The target is the toxin ParE1/3/4 from Burkholderiales.

Target sequence: MAKKPILQRAKALEDIDESLGYYLQNASPRIAHAFIDALEKAYAHIGKHPLSGSLRYAYELNMPDLRTWPLKRFPHLIFYIETAEHIEIWRVLHQQRDIPSWMHSTT

Starting nanobody, numbered sequentially along the chain: QVQLQESGGGLVEAGGSLRLSCLGSGLISDFLLMGWFRQAPGKEREFVASITNRGSYTNYADSVKGRFTISRDNAKNTVYLQMSSLKPEDTAVYYCAGASILSPSVWGQGTQVTVSS

Predicted complex (target, then binder):
């Protein structure tokens, strides 16, 4: 049984760049690599169990298929949507960001 | 699986310049972090430079700051290391590496850089 491919949208890659840049500049290469490892584990989980992600923000954003999955040991949430052909990673956001204001401003 | 191949090494006089290239056999746009490392004979492999996926953040070892520049062209599947003001102590085998979420981390086979005095 083939897994759906995971595709990262440009904005998600920008989010990840910002987080990696932060850890490389303000912590250590070890912590930056731990962040990548956490993403790898989260993507593997999402690929195996795409319906396990929380729909918490789907209602607020009126995006019924939008799910989130938290990073282990980091305060980030992965925002993703499963389509018929693939899983799209939309954002990777720090939980302390103003998610309601951000989401309101994008509608 | 992406494989990485370095090129551009060679013999150069002190004070000279070289540009190393690292070509991926597949899309390097999946690598969240790419970098260059080097190993001189009898020494441990050491970090030289790194660059994030979008190119927005770079990091350099203190020994190469101001002399080396890392850059990345995801459309060409290539990472570059522009080296200038080369010193004999820069002599080493230079390795390209990439860290990805969707595949294992990858190392190239290395390219020799020799700086003569």
């Amino acid at each position: 049984m083939a897994k759906k491919p995971i595709l990262q949208r440009a904005k998600a890659l920008e989010d990840i760049d910002e987080s990696l840049g932060y850890y490389l500049q303000n912590a250590s290469p070890r912590i930056a690599h731990a962040f990548i490892d956490a993403l790898e584990k989260a993507y593997a989980h999402i690929g195996k169990h795409p319906l396990s992600g929380s729909l918490r923000y789907a209602y607020e954003l009126n995006m019924p298929d939008l799910r989130t999955w938290p990073l282990k040991r980091f305060p980030h949430l992965i925002f993703y949507i499963e389509t018929a052909e693939h899983i799209e990673i939309w954002r990777v956001l720090h939980q302390q960001r103003d998610i309601p204001s951000w989401m309101h401003s994008t509608t | 699986q992406v494989q990485l191949q370095e090129s551009g090494g060679g013999l150069v006089e002190a004070g000279g310049s070289l540009r190393l290239s690292c070509l991926g056999s597949g899309l390097i746009s999946d690598f969240l972090l790419m970098g260059w490392f080097r190993q001189a004979p009898g020494k441990e492999r050491e970090f030289v430079a790194s660059i994030t996926n979008r190119g927005s953040y770079t990091n350099y070892a203190d020994s190469v700051k101001g002399r080396f520049t890392i850059s990345r062209d995801n459309a060409k599947n290539t990472v570059y290391l522009q080296m200038s003001s080369l010193k004999p102590e820069d002599t080493a085998v230079y390795y390209c590496a990439g860290a990805s979420i969707l595949s294992p981390s990858v190392w190239g086979q290395g390219t020799q850089v020799t700086v003569s005095s």

All structures and binding effects here are computed rather than measured, and they could be mistaken.

## Trial 1: Leu102Thr

Leu102, in the binder's CDR3 loop, only grazes the target's Ile6 and Tyr43. In our computational screen, Leu102Thr is predicted to strengthen binding greatly, and the variant becomes the working design. The smaller, more polar threonine makes no lasting contact with the target, so the contacts do not explain the gain.

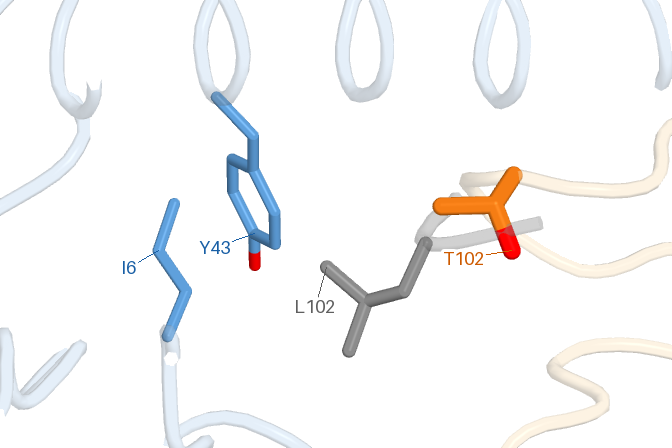
Leu102Thr near the target's Ile6 and Tyr43, with the old side chain gray, the new one orange and target residues blue. Dashes in these pictures mark polar contacts in a single prediction; the text follows the consensus of the predictions, so the two can differ.

## Trial 2: Asn53Glu + Gly55Gln + Pro104His

In CDR2, the backbone of Asn53 hydrogen-bonds to the target's Asp17, which Gly55 just brushes. Pro104 in CDR3 has no stable contact. Put simply, the edited binder is expected to stick about as tightly as before, so the edits are dropped.

Gln55 hydrogen-bonds to the target's Asp17 and the backbone of Glu14, while His104 stays clear. Glu53 keeps the backbone bond but puts negative charge beside Asp17, and that repulsion may cancel the new bonds.

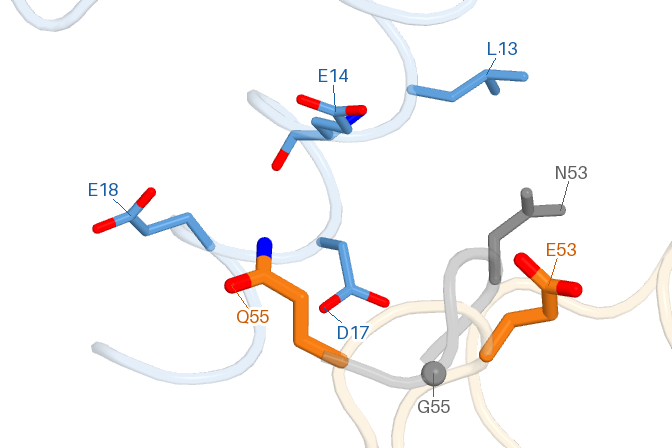
Gly55Gln and Asn53Glu beside the target's Leu13, Glu14, Asp17 and Glu18.

## Trial 3: Leu32Met + Leu33Glu

In CDR1, Leu32 rests against the target's Ile16 and Ile36, and Leu33 lightly touches its Leu24 and Ile36. Carrying both edits, the binder is predicted to be far weaker than the working design, which stays. The model finds no reliable placement for the variant. Burying a glutamate among hydrophobic residues is a plausible cost, though the edits cannot be separated.

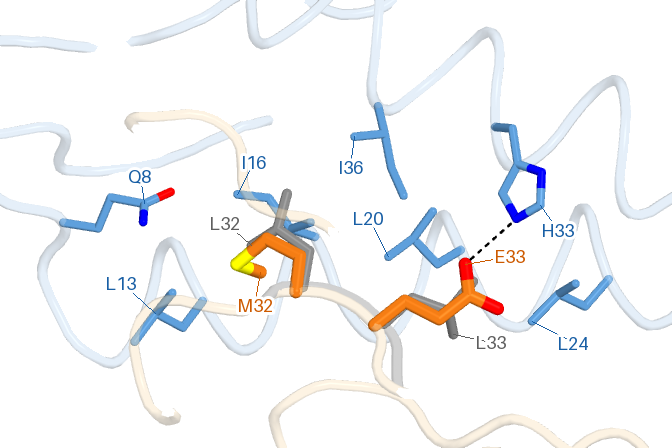
Leu32Met + Leu33Glu, with target residues including Ile16, Leu20, Leu24 and Ile36.

## Trial 4: Ser56Ala + Thr58Ser

These CDR2 residues lie at the rim, with Ser56 skimming the target's Asp17 and Thr58 its Gln25. Our screen predicts that the pair weakens binding, and it is discarded. Ala56 still skims Asp17, and Ser58 loses its faint contact. So small a difference hardly explains the result.

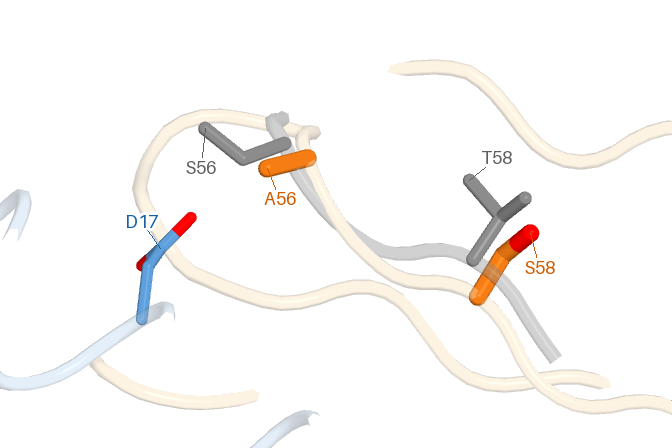
Ser56Ala + Thr58Ser, with the target's Asp17.

## Trial 5: Arg54Ile

Arg54 in CDR2 lies across the target's Leu13, Glu14 and Asp17, bonding to Asp17 through its backbone. Arg54Ile makes the binder stick less tightly in the model, and is not kept. Isoleucine preserves all these contacts. Losing a positive charge beside an acidic helix may matter in this particular design, but the contacts show no clear cause.

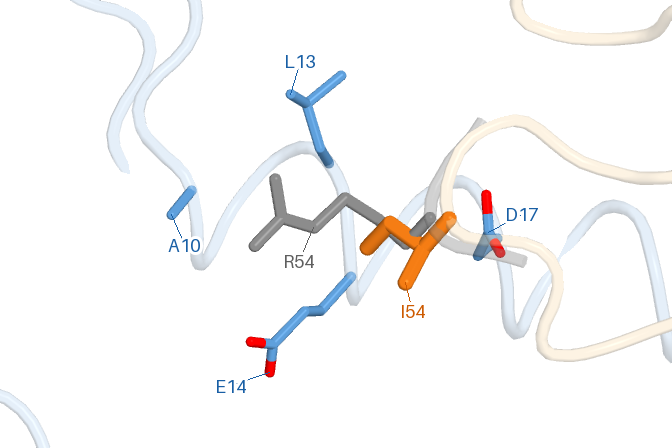
Arg54Ile against the target's Ala10, Leu13, Glu14 and Asp17.

## Trial 6: Gly55Lys

Gly55, with no side chain, makes only glancing contact with the target's Asp17. Carrying Gly55Lys, the binder is predicted to be stronger, and it becomes the working design.

Lys55 forms a backbone hydrogen bond to the target's Asp17 and a salt bridge with its Glu18. Elsewhere, the binder's Leu33 settles against the target's Ile36, framework Phe47 meets Pro29, and Thr52 shifts its packing from Asp17 to Leu20. Those shifts also appear in trial 2 without a net gain, so the complementary charge is the likelier explanation.

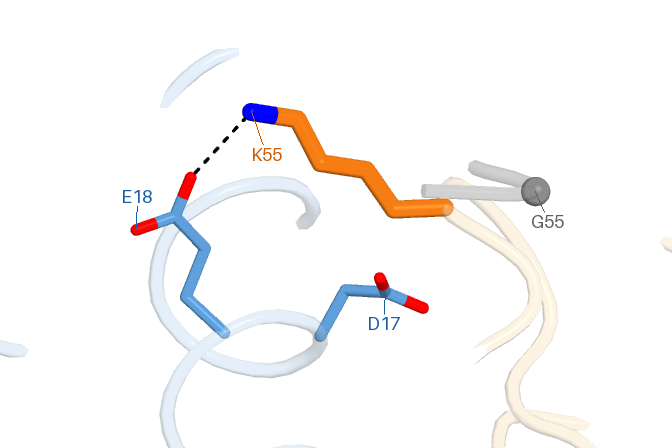
Gly55Lys beside the target's Asp17 and Glu18.

## Trial 7: Ser56Asp

The binder's Ser56 sits at the fringe of the target's Asp17. In our screen, Ser56Asp is predicted to leave binding about unchanged, and serine stays. The aspartate is just as peripheral, probably with enough water around it to soften any repulsion.

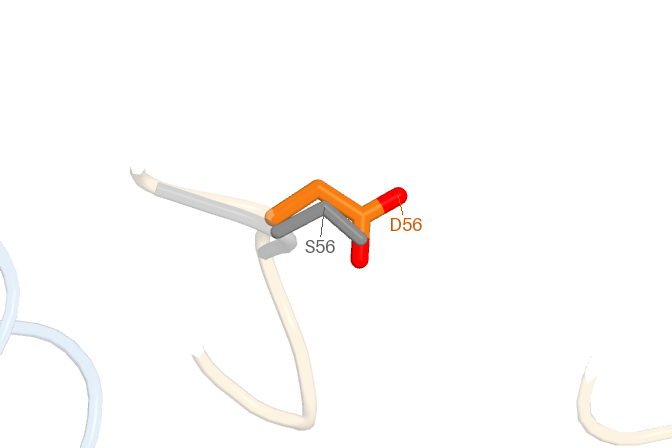
Ser56Asp, with no target residue close enough to be drawn.

## Trial 8: Leu32Phe + Tyr57Asn + Ile101Asn

One edit falls in each loop. Leu32 contacts the target's Ile16 and Ile36, Tyr57 covers its Glu18 and Gly21, and Ile101 leans on its Leu39, Glu40 and Tyr43. The edited binder is expected to stick far less tightly, and is set aside.

Phe32 trades the target's Ile36 for Leu13, and Asn57 loses contact. Asn101 hydrogen-bonds to the target's Gln8 but keeps only Leu39 of its former partners. The binder's Thr52 and Asn53 also lose their bonds to the target's Asp17. Lost packing and a loosened CDR2 probably outweigh the few new contacts, though no single edit can be blamed.

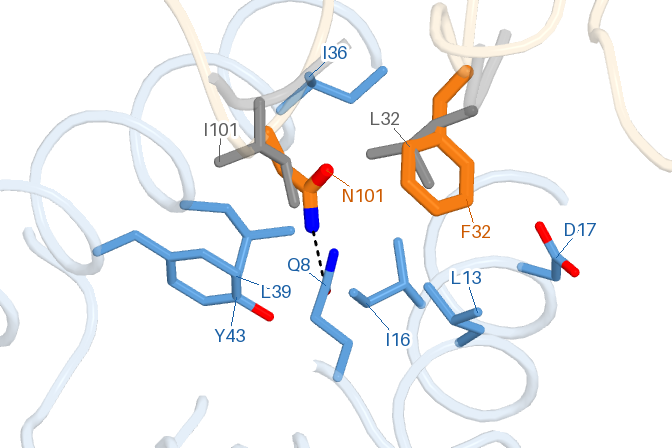
Ile101Asn and Leu32Phe among target residues including Gln8, Leu13, Ile16, Ile36, Leu39 and Tyr43.

## Trial 9: Leu33Ile + Ala99Phe

Leu33 sits against the target's Ile36, while Ala99 in CDR3 grazes its His33 and Ile36. With these edits, the binder is predicted to be much weaker than the working design, which is retained.

Ile33 now meets the target's Leu24 instead, and Phe99 its His33. The binder's Thr52 and Asn59 lose their packing on the target's Leu20 and Pro29. The bulky ring may wedge the surfaces apart, although the altered branching at position 33 could also contribute.

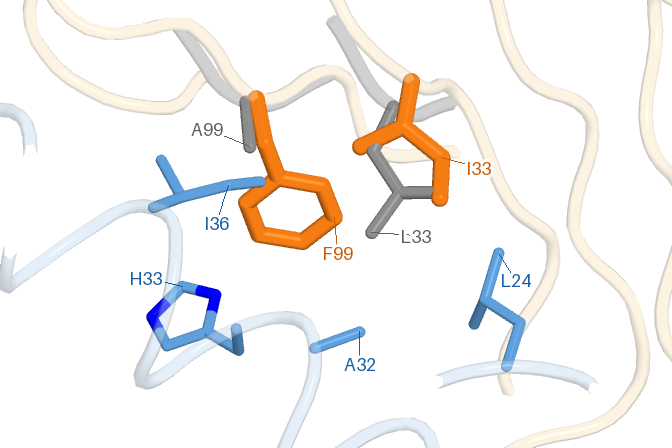
Leu33Ile + Ala99Phe near the target's Leu24, Ala32, His33 and Ile36.

## Trial 10: Leu32Ser + Arg54Ile

Leu32 contacts the target's Ile16 and Ile36. Arg54 lies along its Leu13, Glu14 and Asp17, here with a salt bridge to Glu14. Our screen predicts that the pair strengthens binding, and both edits enter the working design.

Ile54 gives up the salt bridge but keeps the other contacts. Ser32 hardly reaches the target, yet the binder's Ala99 and Ile101 now pack against the target's Ile36 and Ile16, respectively. A small residue at 32 may let CDR3 move closer. Arg54Ile alone is unfavorable in trial 5, which points toward the serine, but Lys55 has arrived since then, so the comparison is imperfect.

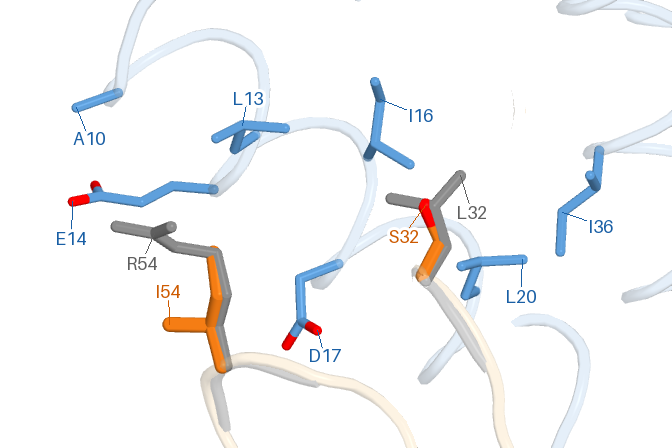
Arg54Ile and Leu32Ser, with target residues including Leu13, Glu14, Ile16, Asp17 and Ile36.

## Trial 11: Asn53Met + Ser100Thr + Ile101Pro

Asn53 bonds through its backbone to the target's Asp17. In CDR3, Ser100 brushes the target's Ile36, and Ile101 contacts its Ile16, Leu39 and Tyr43. Put simply, the edited binder is expected to stick more tightly, and all three edits carry forward.

Met53 keeps the backbone bond, and Thr100 remains marginal. Pro101 packs against the target's Ile36, Leu39 and Tyr43, while the binder's Thr102 gains packing on the target's Ile6 and Gln8. Proline restricts the backbone and may hold CDR3 in a suitable shape, but the credit belongs to the set.

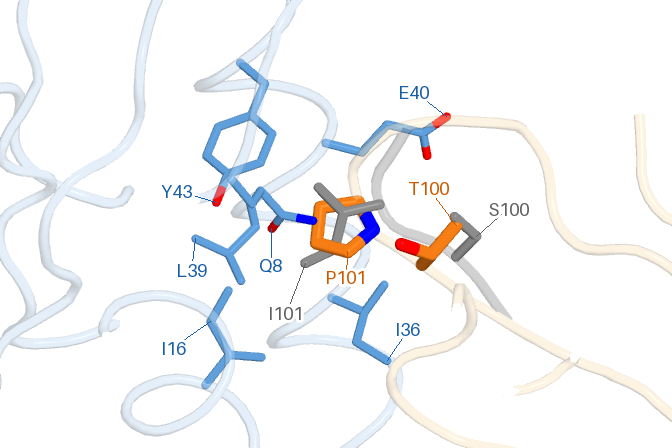
Ile101Pro and Ser100Thr beside target residues including Gln8, Ile36, Leu39 and Tyr43.

## Trial 12: Thr52His + Ser105Lys

Thr52 in CDR2 hydrogen-bonds to the target's Asp17 and nestles against its Leu20. Ser105 in CDR3 just reaches the target's His33. Carrying these edits, the binder is predicted to be far weaker, and the working design stands. No convincing bound arrangement emerges. Histidine may be too large for the space threonine fills, though an effect of Lys105 cannot be excluded.

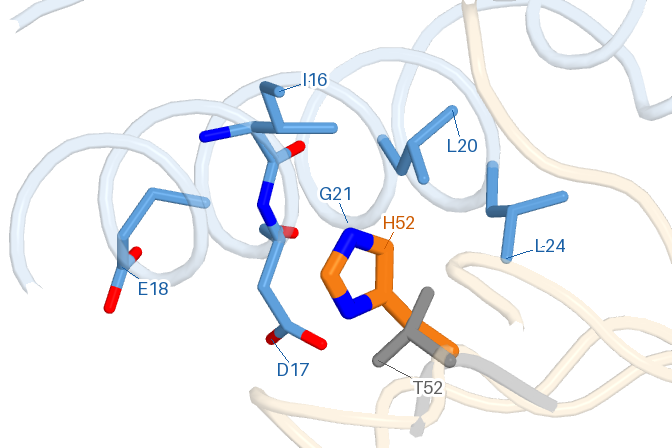
Thr52His laid onto the earlier design's pose, with target residues including Asp17, Leu20, Gly21 and Leu24.

## Trial 13: Ile54Arg + Thr102Leu

These edits restore two starting residues. Ile54 covers the target's Leu13, Glu14 and Asp17, and Thr102 its Ile6, Gln8 and Tyr43. In our screen, the pair is predicted to leave binding essentially unchanged, so it is not adopted.

Arg54 keeps the contacts with the target's Leu13 and Asp17 but forms no salt bridge. Leu102 has the same partners as threonine, and the binder's Ser105 gains a hydrogen bond to the target's His33. Either the edits offset each other, or the preferences seen in trials 1 and 5 depend on the surrounding residues.

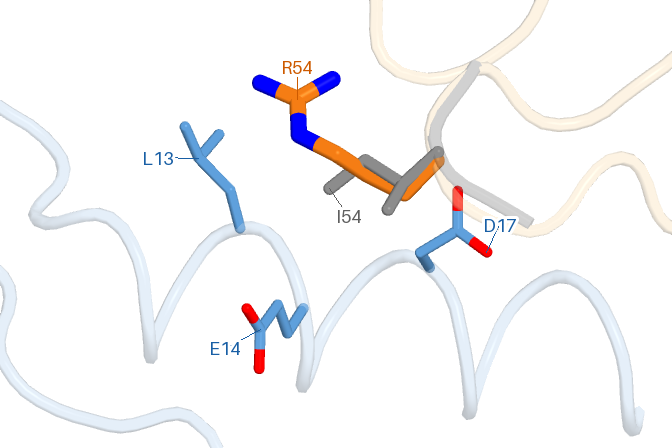
Ile54Arg beside the target's Leu13, Glu14 and Asp17.

## Trial 14: Ala99Pro + Pro104Ile

Ala99 lies against the target's Ile36, and Pro104 skims its Glu40. The edits make the binder stick far less tightly in the model, and are dropped. The variant cannot be placed on the target with confidence. Adding one proline and removing another may reshape CDR3 and spoil its fit.

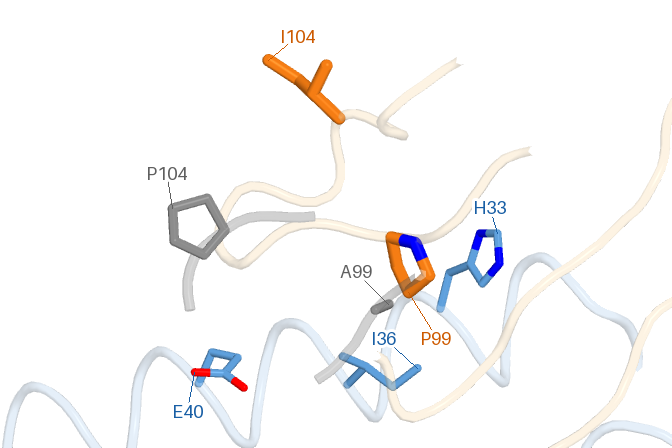
Ala99Pro + Pro104Ile near the target's His33, Ile36 and Glu40.

## Trial 15: Lys55Arg

Lys55 bonds through its backbone to the target's Asp17, and both packs against and salt-bridges its Glu18. Carrying Lys55Arg, the binder is predicted to be about as strong as the working design, so lysine stays. Arginine loses the packing but keeps the bond and the bridge, suggesting that either positive side chain serves.

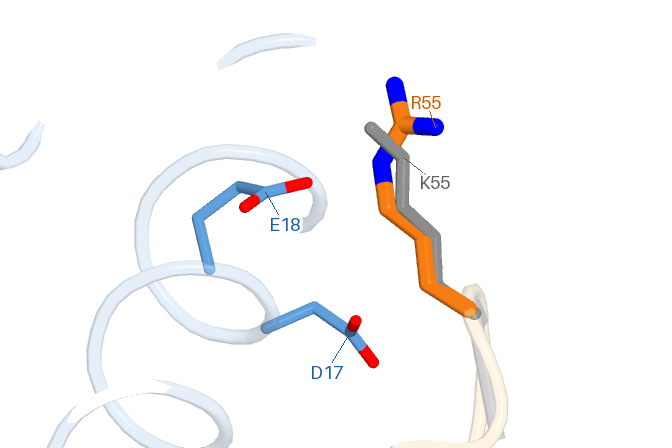
Lys55Arg beside the target's Asp17 and Glu18.

## Trial 16: Ser103His

Ser103 in CDR3 makes only slight contact with the target's Glu40. Our screen predicts that Ser103His leaves binding about the same, and it is not kept. Histidine is equally marginal, probably because this position lies at the edge of the interface.

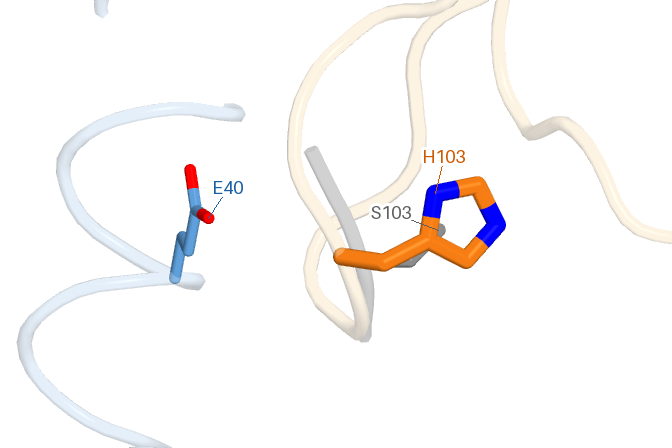
Ser103His near the target's Glu40.

## What the target wants

The best design is the one from trial 11, carrying Leu32Ser + Asn53Met + Arg54Ile + Gly55Lys + Ser100Thr + Ile101Pro + Leu102Thr. It is predicted to bind far more strongly than the starting nanobody, and its interface is modelled with confidence.

Final sequence: QVQLQESGGGLVEAGGSLRLSCLGSGLISDFSLMGWFRQAPGKEREFVASITMIKSYTNYADSVKGRFTISRDNAKNTVYLQMSSLKPEDTAVYYCAGATPTSPSVWGQGTQVTVSS

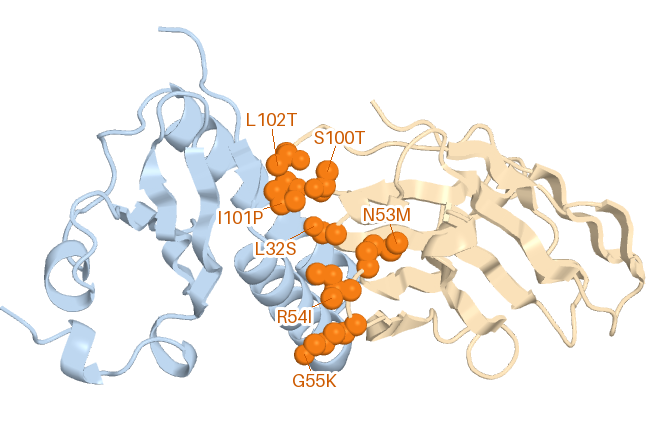
The final complex, with the target pale blue, the binder pale orange and the side chains that differ from the start as orange spheres.

The predictions favor a CDR2 anchored on the target's Asp17, which takes hydrogen bonds from the binder's compact Thr52 and from the backbone at positions 53 to 55. Binder position 55 suits lysine or arginine, paired with the target's Glu18, while the choice between isoleucine and arginine at 54 depends on context. The binder's Tyr57 covers the target's Glu18 and Gly21, and its Asn59 and Phe47 extend the interface to the target's Pro29.

On the hydrophobic patch around the target's Ile36, Leu39 and Tyr43, the predictions favor close fit over bulk. The binder does best with Leu33, small Ala99 and nonpolar Pro101, together with a small residue at 32 that seems to leave them room. Its Thr102 reaches the target's Ile6 and Gln8.

The changes to avoid are known mostly from combined edits, so each is a suspicion: bulk at binder positions 32, 52 or 99, charge at 33, asparagine at 57 or 101, and moving prolines within CDR3. At the rim, Asp56 and His103 are tolerated but bring no predicted gain.